# Reshaping a minibinder against an Actinomycetes nuclear transport factor 2 family protein

The binder covers a surface made mostly of β-strands, where nonpolar and aromatic side chains sit among charged ones and loops line the edge. This surface belongs to a nuclear transport factor 2 family protein from Actinomycetes, and the 84-residue minibinder meets it mainly with its second and third helices.

Target sequence: MANENVIRSFYKARSDGDTKTLHALLAPDVRWHEPGNEDYSGTHQGRETVLKLLDDLKQATNGTFTLEPTAFLTTDEHVVAKIRWSASRGETHVRGNEIAIYRLTSAKIAEAWFHVDGYDPKALSEVFSLP

Starting binder: MERYSLRGIKEALEIVLEALRQAKSSDDPEDRERQKRNAKRGFLQLMLQYAELRRRRRRGSRRDREYDREIERIMDELMRLLRL

Predicted complex (target, then binder):
């Protein structure tokens, strides 16, 4: 339950734009694995890089990128979260589902993996296009 | 770590799901909890392997996408059953 509360706090901090809390909940050497072939796809190494990524995604969507955790499964050092997400940019709207896998060390996110589904790929690329 | 195909991941997830379903009919509460713990660990390991396979894949074929949908359906059911 302690690790699940870390992940709940992480999603709340993302929703609130609470960068201090995001910084506190990410391990310094975090590895963050974004799937797909988008501008943001690939492995992001390090807390500052991940914080910049999360900020870039929020800015690209004019602050509309929201993630709602709907279920958690916790075992040993991992938390699996099911998430419903949405975002907009201009007149384009996209939403989908995500399964996130977090590995935690000392109550901080050390590594993350994602499975994203249920979205329109063209809308995704338009909404999350990075400069 | 061993390399798995999409078919292999799907088949392994089906085995985990079936084992969990069979364990839920056991009369022994300790056996049910042990099998639930085993299923959680197996499920997690398969999800990590699937995530890594998906991360390395550049373009998915039609068959790959069909396997993805099947795998995701099984993962959803396992999430539901393992929370109980």
């Amino acid at each position: 339950m302690a690790n699940e509360n870390v992940i709940r706090s992480f999603y709340k901090a993302r929703s609130d734009g609470d960068t201090k809390t995001l910084h506190a909940l990410l391990a310094p050497d975090v590895r963050w694995h974004e799937p797909g072939n988008e501008d943001y796809s690939g492995t992001h190494q390090g807390r500052e890089t991940v914080l910049k990524l999360l900020d870039d995604l929020k800015q690209a969507t004019n602050g509309t990128f929201t993630l709602e955790p709907t279920a958690f499964l916790t075992t040993d050092e991992h938390v699996v979260a099911k998430i419903r997400w949405s975002a907009s940019r201009g007149e384009t709207h996209v939403r989908g589902n995500e399964i996130a896998i977090y590995r935690l060390t000392s109550a901080k996110i050390a590594e993350a993996w994602f499975h994203v589904d249920g979205y329109d790929p063209k809308a995704l690329s338009e909404v999350f296009s990075l400069p | 770590m061993e390399r798995y195909s999409l078919r292999g991941i799907k088949e392994a997830l089906e085995i985990v799901l079936e084992a969990l379903r069979q364990a839920k009919s056991s009369d022994d509460p300790e056996d049910r909890e042990r099998q639930k713990r085993n299923a959680k660990r197996g499920f997690l390991q398969l999800m990590l392997q699937y995530a890594e396979l998906r991360r390395r894949r550049r373009r998915g074929s039609r068959r790959d996408r069909e396997y993805d949908r099947e795998i995701e359906r099984i993962m959803d059911e396992l999430m539901r059953l393992l929370r109980l």

All structures and binding changes here are computed, not measured. Each variant is built on the working design, the best so far, and compared with it.

## K40A

Here K40A sharply lowers predicted binding. In helix 2, the binder's lysine rests against the target's L73 and T75. Alanine reaches only L73, and the binder's M79 loses its own contact with that leucine. Lysine's long carbon chain probably helps cover this patch.

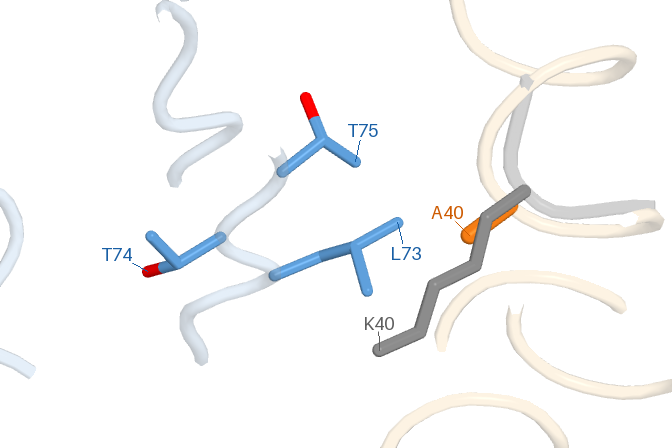
K40A beside target L73, T74 and T75, with the old side chain gray, the new one orange and target residues blue. Only one of the repeated predictions is pictured each time, with dashes for its possible hydrogen bonds; the discussion ignores those that don't recur across predictions.

## D76W

Applied to the working design, D76W is predicted to disfavor binding strongly. The aspartate in helix 3 forms a salt bridge with the target's K82, and the variant cannot be placed reliably on the target. Lost charge pairing, added bulk or both could be responsible.

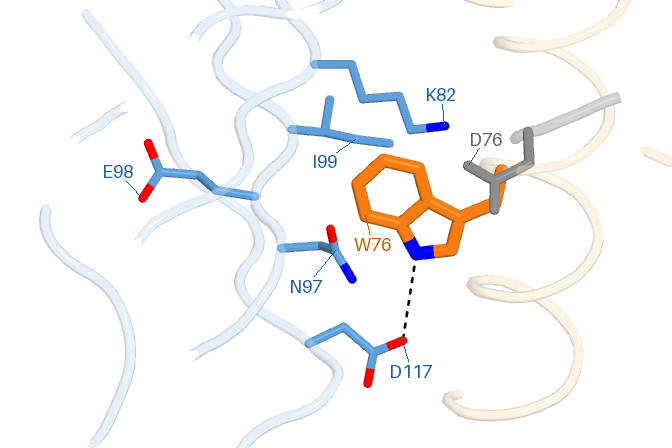
D76W with target K82, I99 and D117.

## R83F

With R83F, the binder's modelled affinity falls. The arginine near the end of helix 3 touches the target's A71, while phenylalanine also reaches F72 and L73. However, the binder's F43 and M79 both leave L73, so the ring may be displacing existing packing, despite small gains elsewhere.

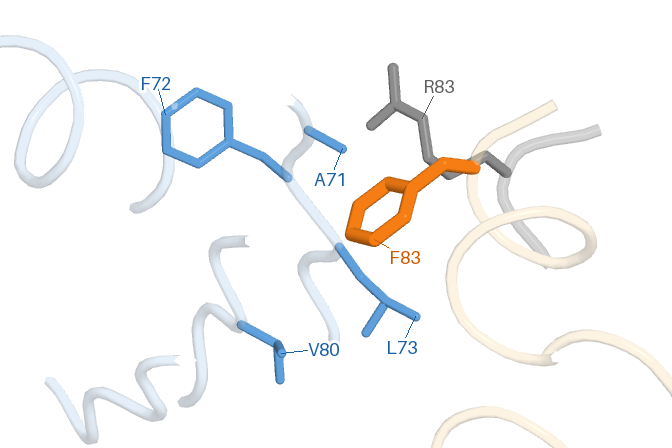
R83F with target A71, F72, L73 and V80.

## R83G

R83G gives a binder predicted to be much looser than the working design. Glycine makes no lasting contact with the target, and the binder's M79 again loses target L73. Glycine also favors helices poorly, which may add to the cost. Position 83 stays arginine.

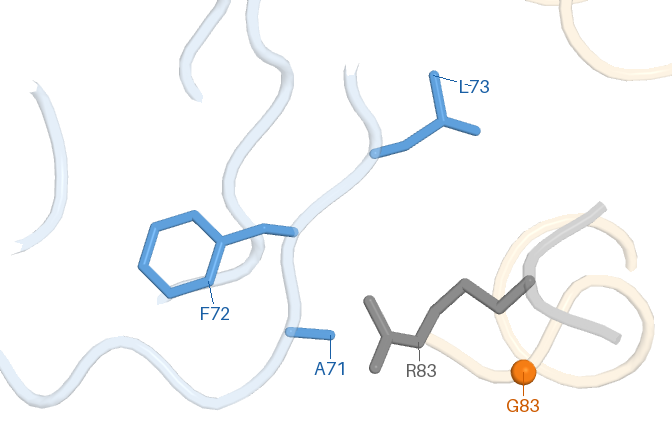
R83G near target A71, F72 and L73.

## L48F + R55W + E72L

Here L48F + R55W + E72L greatly lowers computed binding. Beforehand, the binder's L48 sits against target I101 and W113, R55 grazes H33 and T43, and E72 lies near the like-charged D117. The variant has no dependable binding position. The larger rings may crowd the interface, but no single replacement can be blamed.

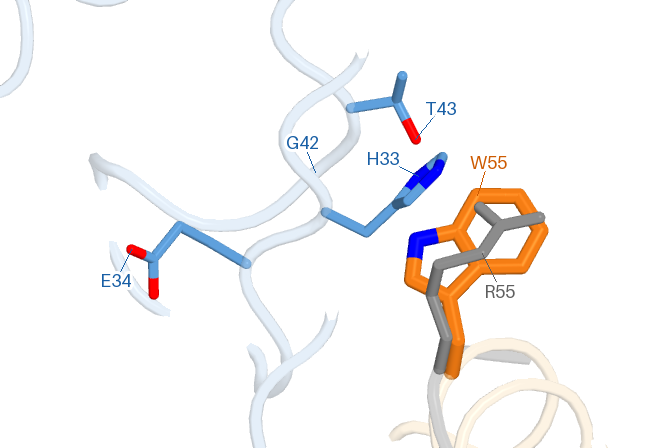
R55W near target H33 and T43, with the variant laid onto the earlier design's pose.

## L48I + A51M + E72T

Applied to the working design, L48I + A51M + E72T is predicted to favor binding. In helix 2, isoleucine 48 keeps the contacts with target I101 and W113. Alanine 51 hardly reaches W113, whereas methionine spreads across I99, I101, W113, F114 and H115. In helix 3, threonine 72 removes a negative charge beside the target's D117, and elsewhere the binder's E52 gains a hydrogen bond to target W113.

Fuller packing and less repulsion are both plausible causes, though their shares are unknown. All three replacements enter the working design.

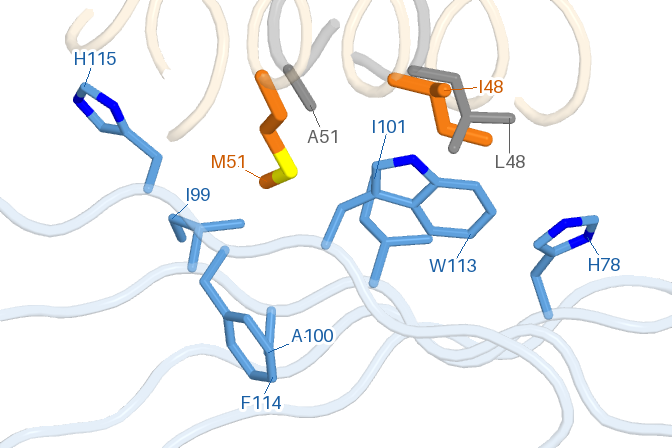
A51M and L48I with target I99, I101, W113, F114 and H115.

## R58P

R58P modifies a binder loop, and predicted affinity rises. Arginine touches the target's N37 and makes a backbone hydrogen bond to it. Proline gives up that bond but lies against both G36 and N37, while the binder's M47 gains target I99 and I101, and T72 hydrogen-bonds to H115. Proline's restricted backbone may hold the loop in a useful shape. R58P is carried forward.

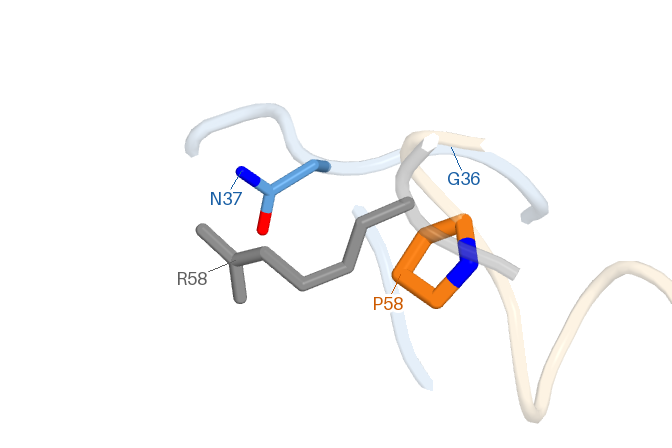
R58P beside target G36 and N37.

## L44Y + P58K + R83N

The variant L44Y + P58K + R83N is expected to bind far more loosely than the working design. It alters the binder's L44, seated against target H78 and I101, the loop proline, and R83, which now hydrogen-bonds to the backbone of target F72. No reliable complex emerges, so the three effects cannot be separated.

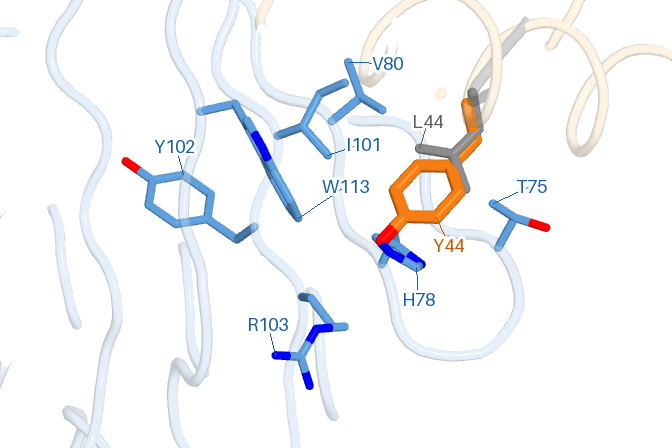
L44Y near target H78, V80 and I101, with the variant laid onto the earlier design's pose.

## L44R + M51F + R59T

Here L44R + M51F + R59T steeply lowers predicted binding. The binder's R59 only brushes target N37, but L44 and M51 both lie against I101. A charge at 44 or a rigid ring at 51 might fit that nonpolar spot badly, although the variant's placement is too uncertain to tell.

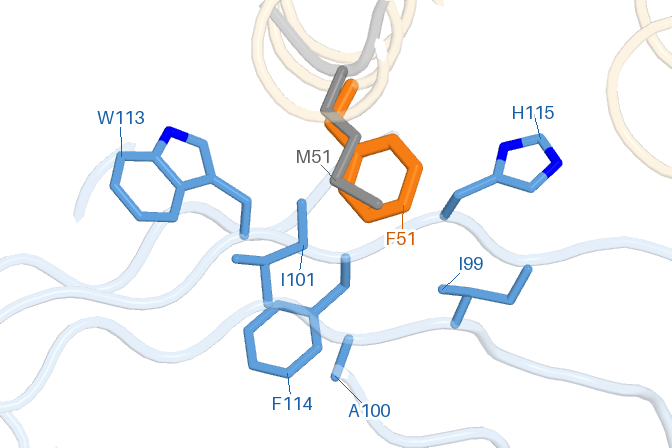
M51F with target I99, I101, W113, F114 and H115.

## D68H

Applied to the working design, D68H strongly disfavors modelled binding. The aspartate in helix 3 lies against the target's H115, while histidine finds no stable partner. The binder's Y50 also loses its hydrogen bond to H115, and P58 slips off N37. A small acidic side chain seems to suit the neighboring target histidine better than another ring does.

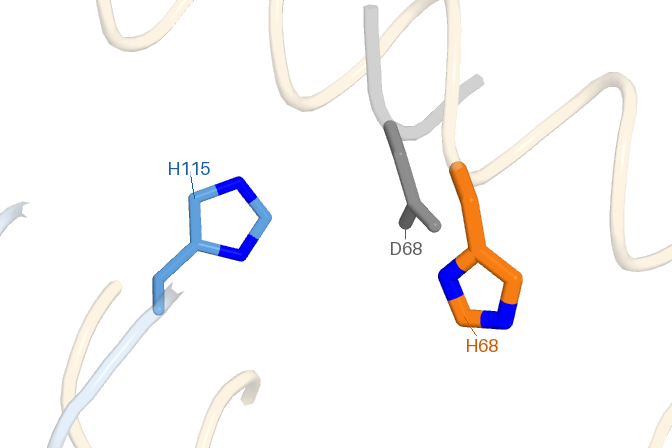
D68H beside target H115.

## I48M

With I48M, computed affinity holds about steady. Methionine meets the same target residues as isoleucine, I101 and W113. The binder's E52 loses W113 while F43 gains V80, among other exchanges. This site appears to accept either aliphatic shape, and the working design keeps I48.

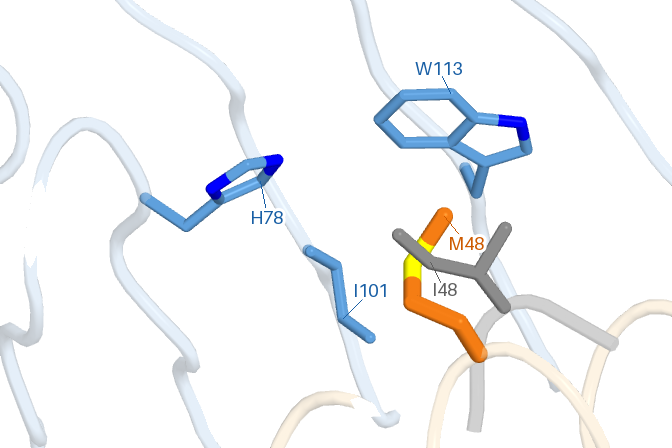
I48M with target H78, I101 and W113.

## Y50R + R69P + R83Y

Y50R + R69P + R83Y yields a looser predicted binder than the working design. Arginine 50 retains the hydrogen bond to target H115 but lacks the tyrosine's packing. Position 69 skims target D117 either way, though proline could disturb helix 3. Tyrosine 83 loses hold of target A71 and F72. Any of these could contribute.

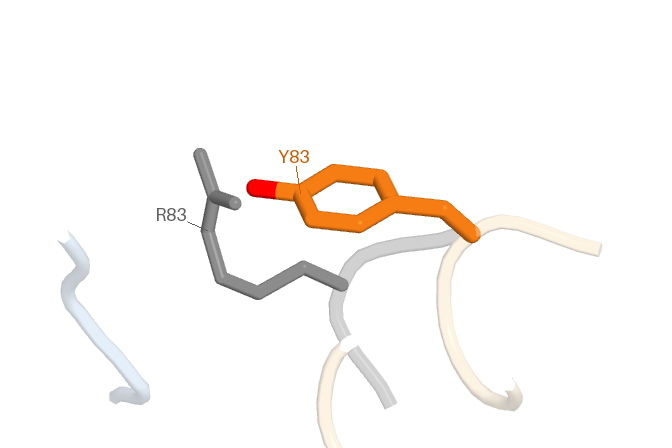
R83Y, with the old binder laid onto the new pose and no target residue close enough to draw.

## M47V + E52F + M79I

Here M47V + E52F + M79I leaves predicted binding about level. Valine 47 keeps target I101 but loses I99, and phenylalanine 52 gives up the glutamate's contacts with W113. Isoleucine 79 retains target V80 and K82 while trading A71 and L73 for I99. The nonpolar contacts seem to redistribute without net benefit, and the working design stands.

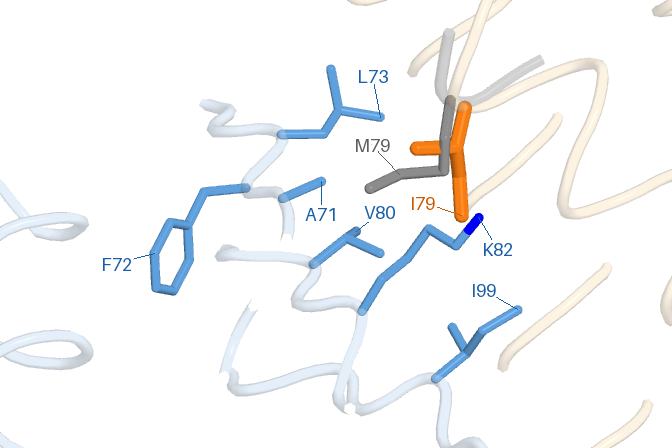
M79I with target A71, L73, V80, K82 and I99.

## M51Y

Applied to the working design, M51Y is expected to disfavor binding. Tyrosine keeps most of methionine's partners and hydrogen-bonds to the backbone of target I99. Yet it no longer packs against I99, nor does the binder's M47. A flexible chain probably fits here better than a ring, even one offering a hydrogen bond.

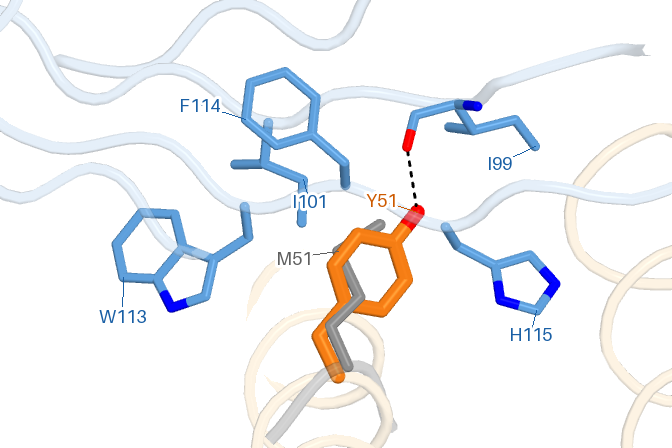
M51Y with target I99, I101, W113, F114 and H115.

## P58E + R59H + R83W

With P58E + R59H + R83W, modelled affinity drops sharply. The new loop residues only skim target N37, and proline's contact with G36 disappears. Tryptophan 83 keeps the bond to the target's F72 backbone and reaches L73, but the binder's M79 loses A71 and L73. This echoes R83F, although losing the proline may matter too.

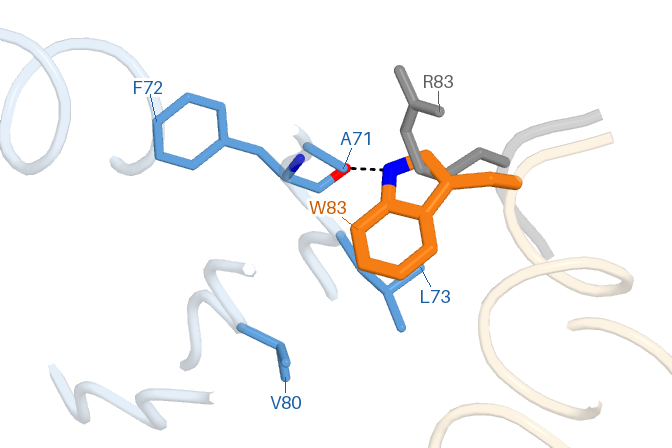
R83W with target A71, F72, L73 and V80.

## Y50E + R59K + R83K

Y50E + R59K + R83K is predicted to bind about as tightly as the working design. Glutamate 50 largely withdraws from target H115, lysine 59 meets G36, and lysine 83 makes no persistent contact. Meanwhile, the binder's D68 gains a backbone hydrogen bond to H115. Gains may offset losses, or a long basic residue may suffice at 83. These replacements are not kept.

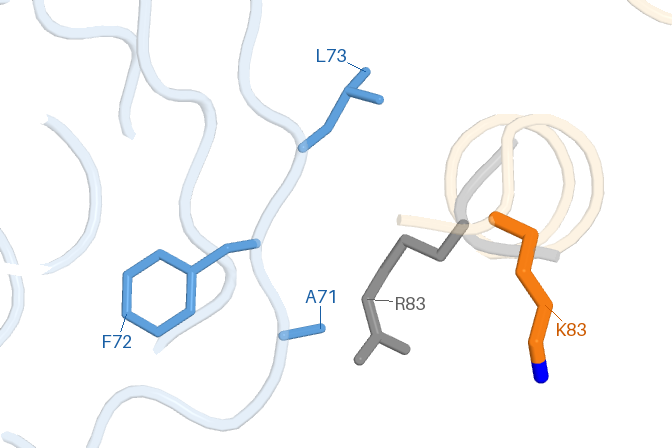
R83K near target A71, F72 and L73.

## M75A

Here M75A greatly raises predicted binding. The methionine in helix 3 leans on the target's I99, which alanine scarcely touches. Elsewhere, the binder's R55 gains a hydrogen bond to target H33 and settles against P35, while Y50 loses its bond to H115. The local contacts do not explain the gain, but removing bulk may let the helices seat differently. M75A joins the working design.

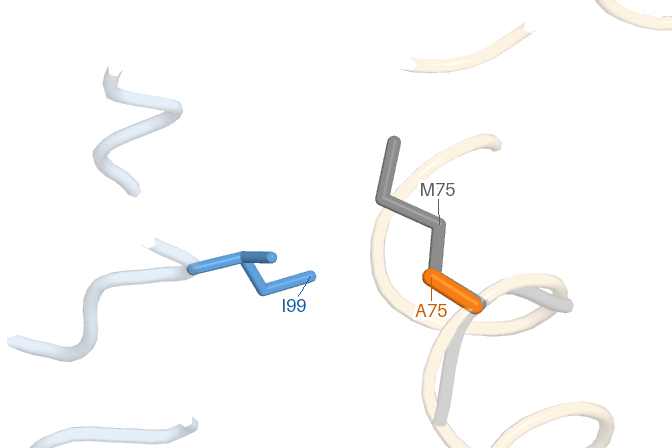
M75A beside target I99.

## The final design and what the target wants

The best design carries L48I + A51M + R58P + E72T + M75A. It is predicted to bind far better than the starting binder, with a confidently modelled interface.

Final binder: MERYSLRGIKEALEIVLEALRQAKSSDDPEDRERQKRNAKRGFLQLMIQYMELRRRRPRGSRRDREYDREITRIADELMRLLRL

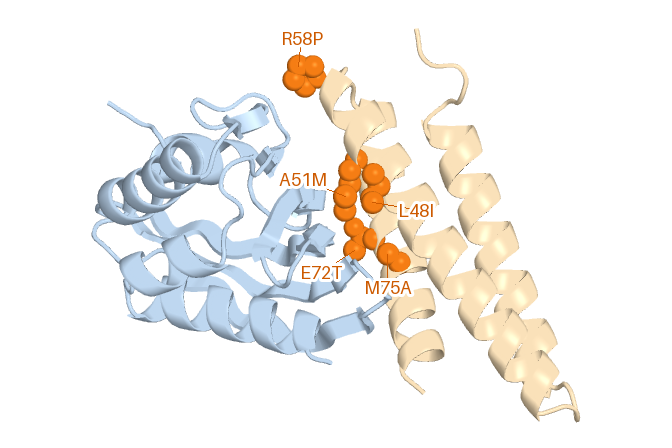
The final complex, with the target pale blue, the binder pale orange and side chains that differ from the start as orange spheres.

The predictions favor aliphatic side chains over the target's I99, I101 and W113: leucine at binder position 44, isoleucine or methionine at 48, and flexible methionine at 51. At 75, small alanine does much better than methionine. The binder's F43, M79 and L82 cover the neighboring patch around target L73 and V80.

Around this core, the predictions favor binder D76 paired with target K82, D68 against H115, and neutral T72 bonding to H115 and D117, though T72 arrives only in combination. The binder's R55 engages target H33 and T43, and proline suits position 58 beside the target's N37 loop. Long basic side chains are preferred at 40 and 83.

The changes to avoid are shortening K40 or R83 to the smallest residues, and placing rings at 51, 68, 76 or 83. Extra contacts alone do not ensure better predicted binding, because a new side chain can cost its neighbors theirs.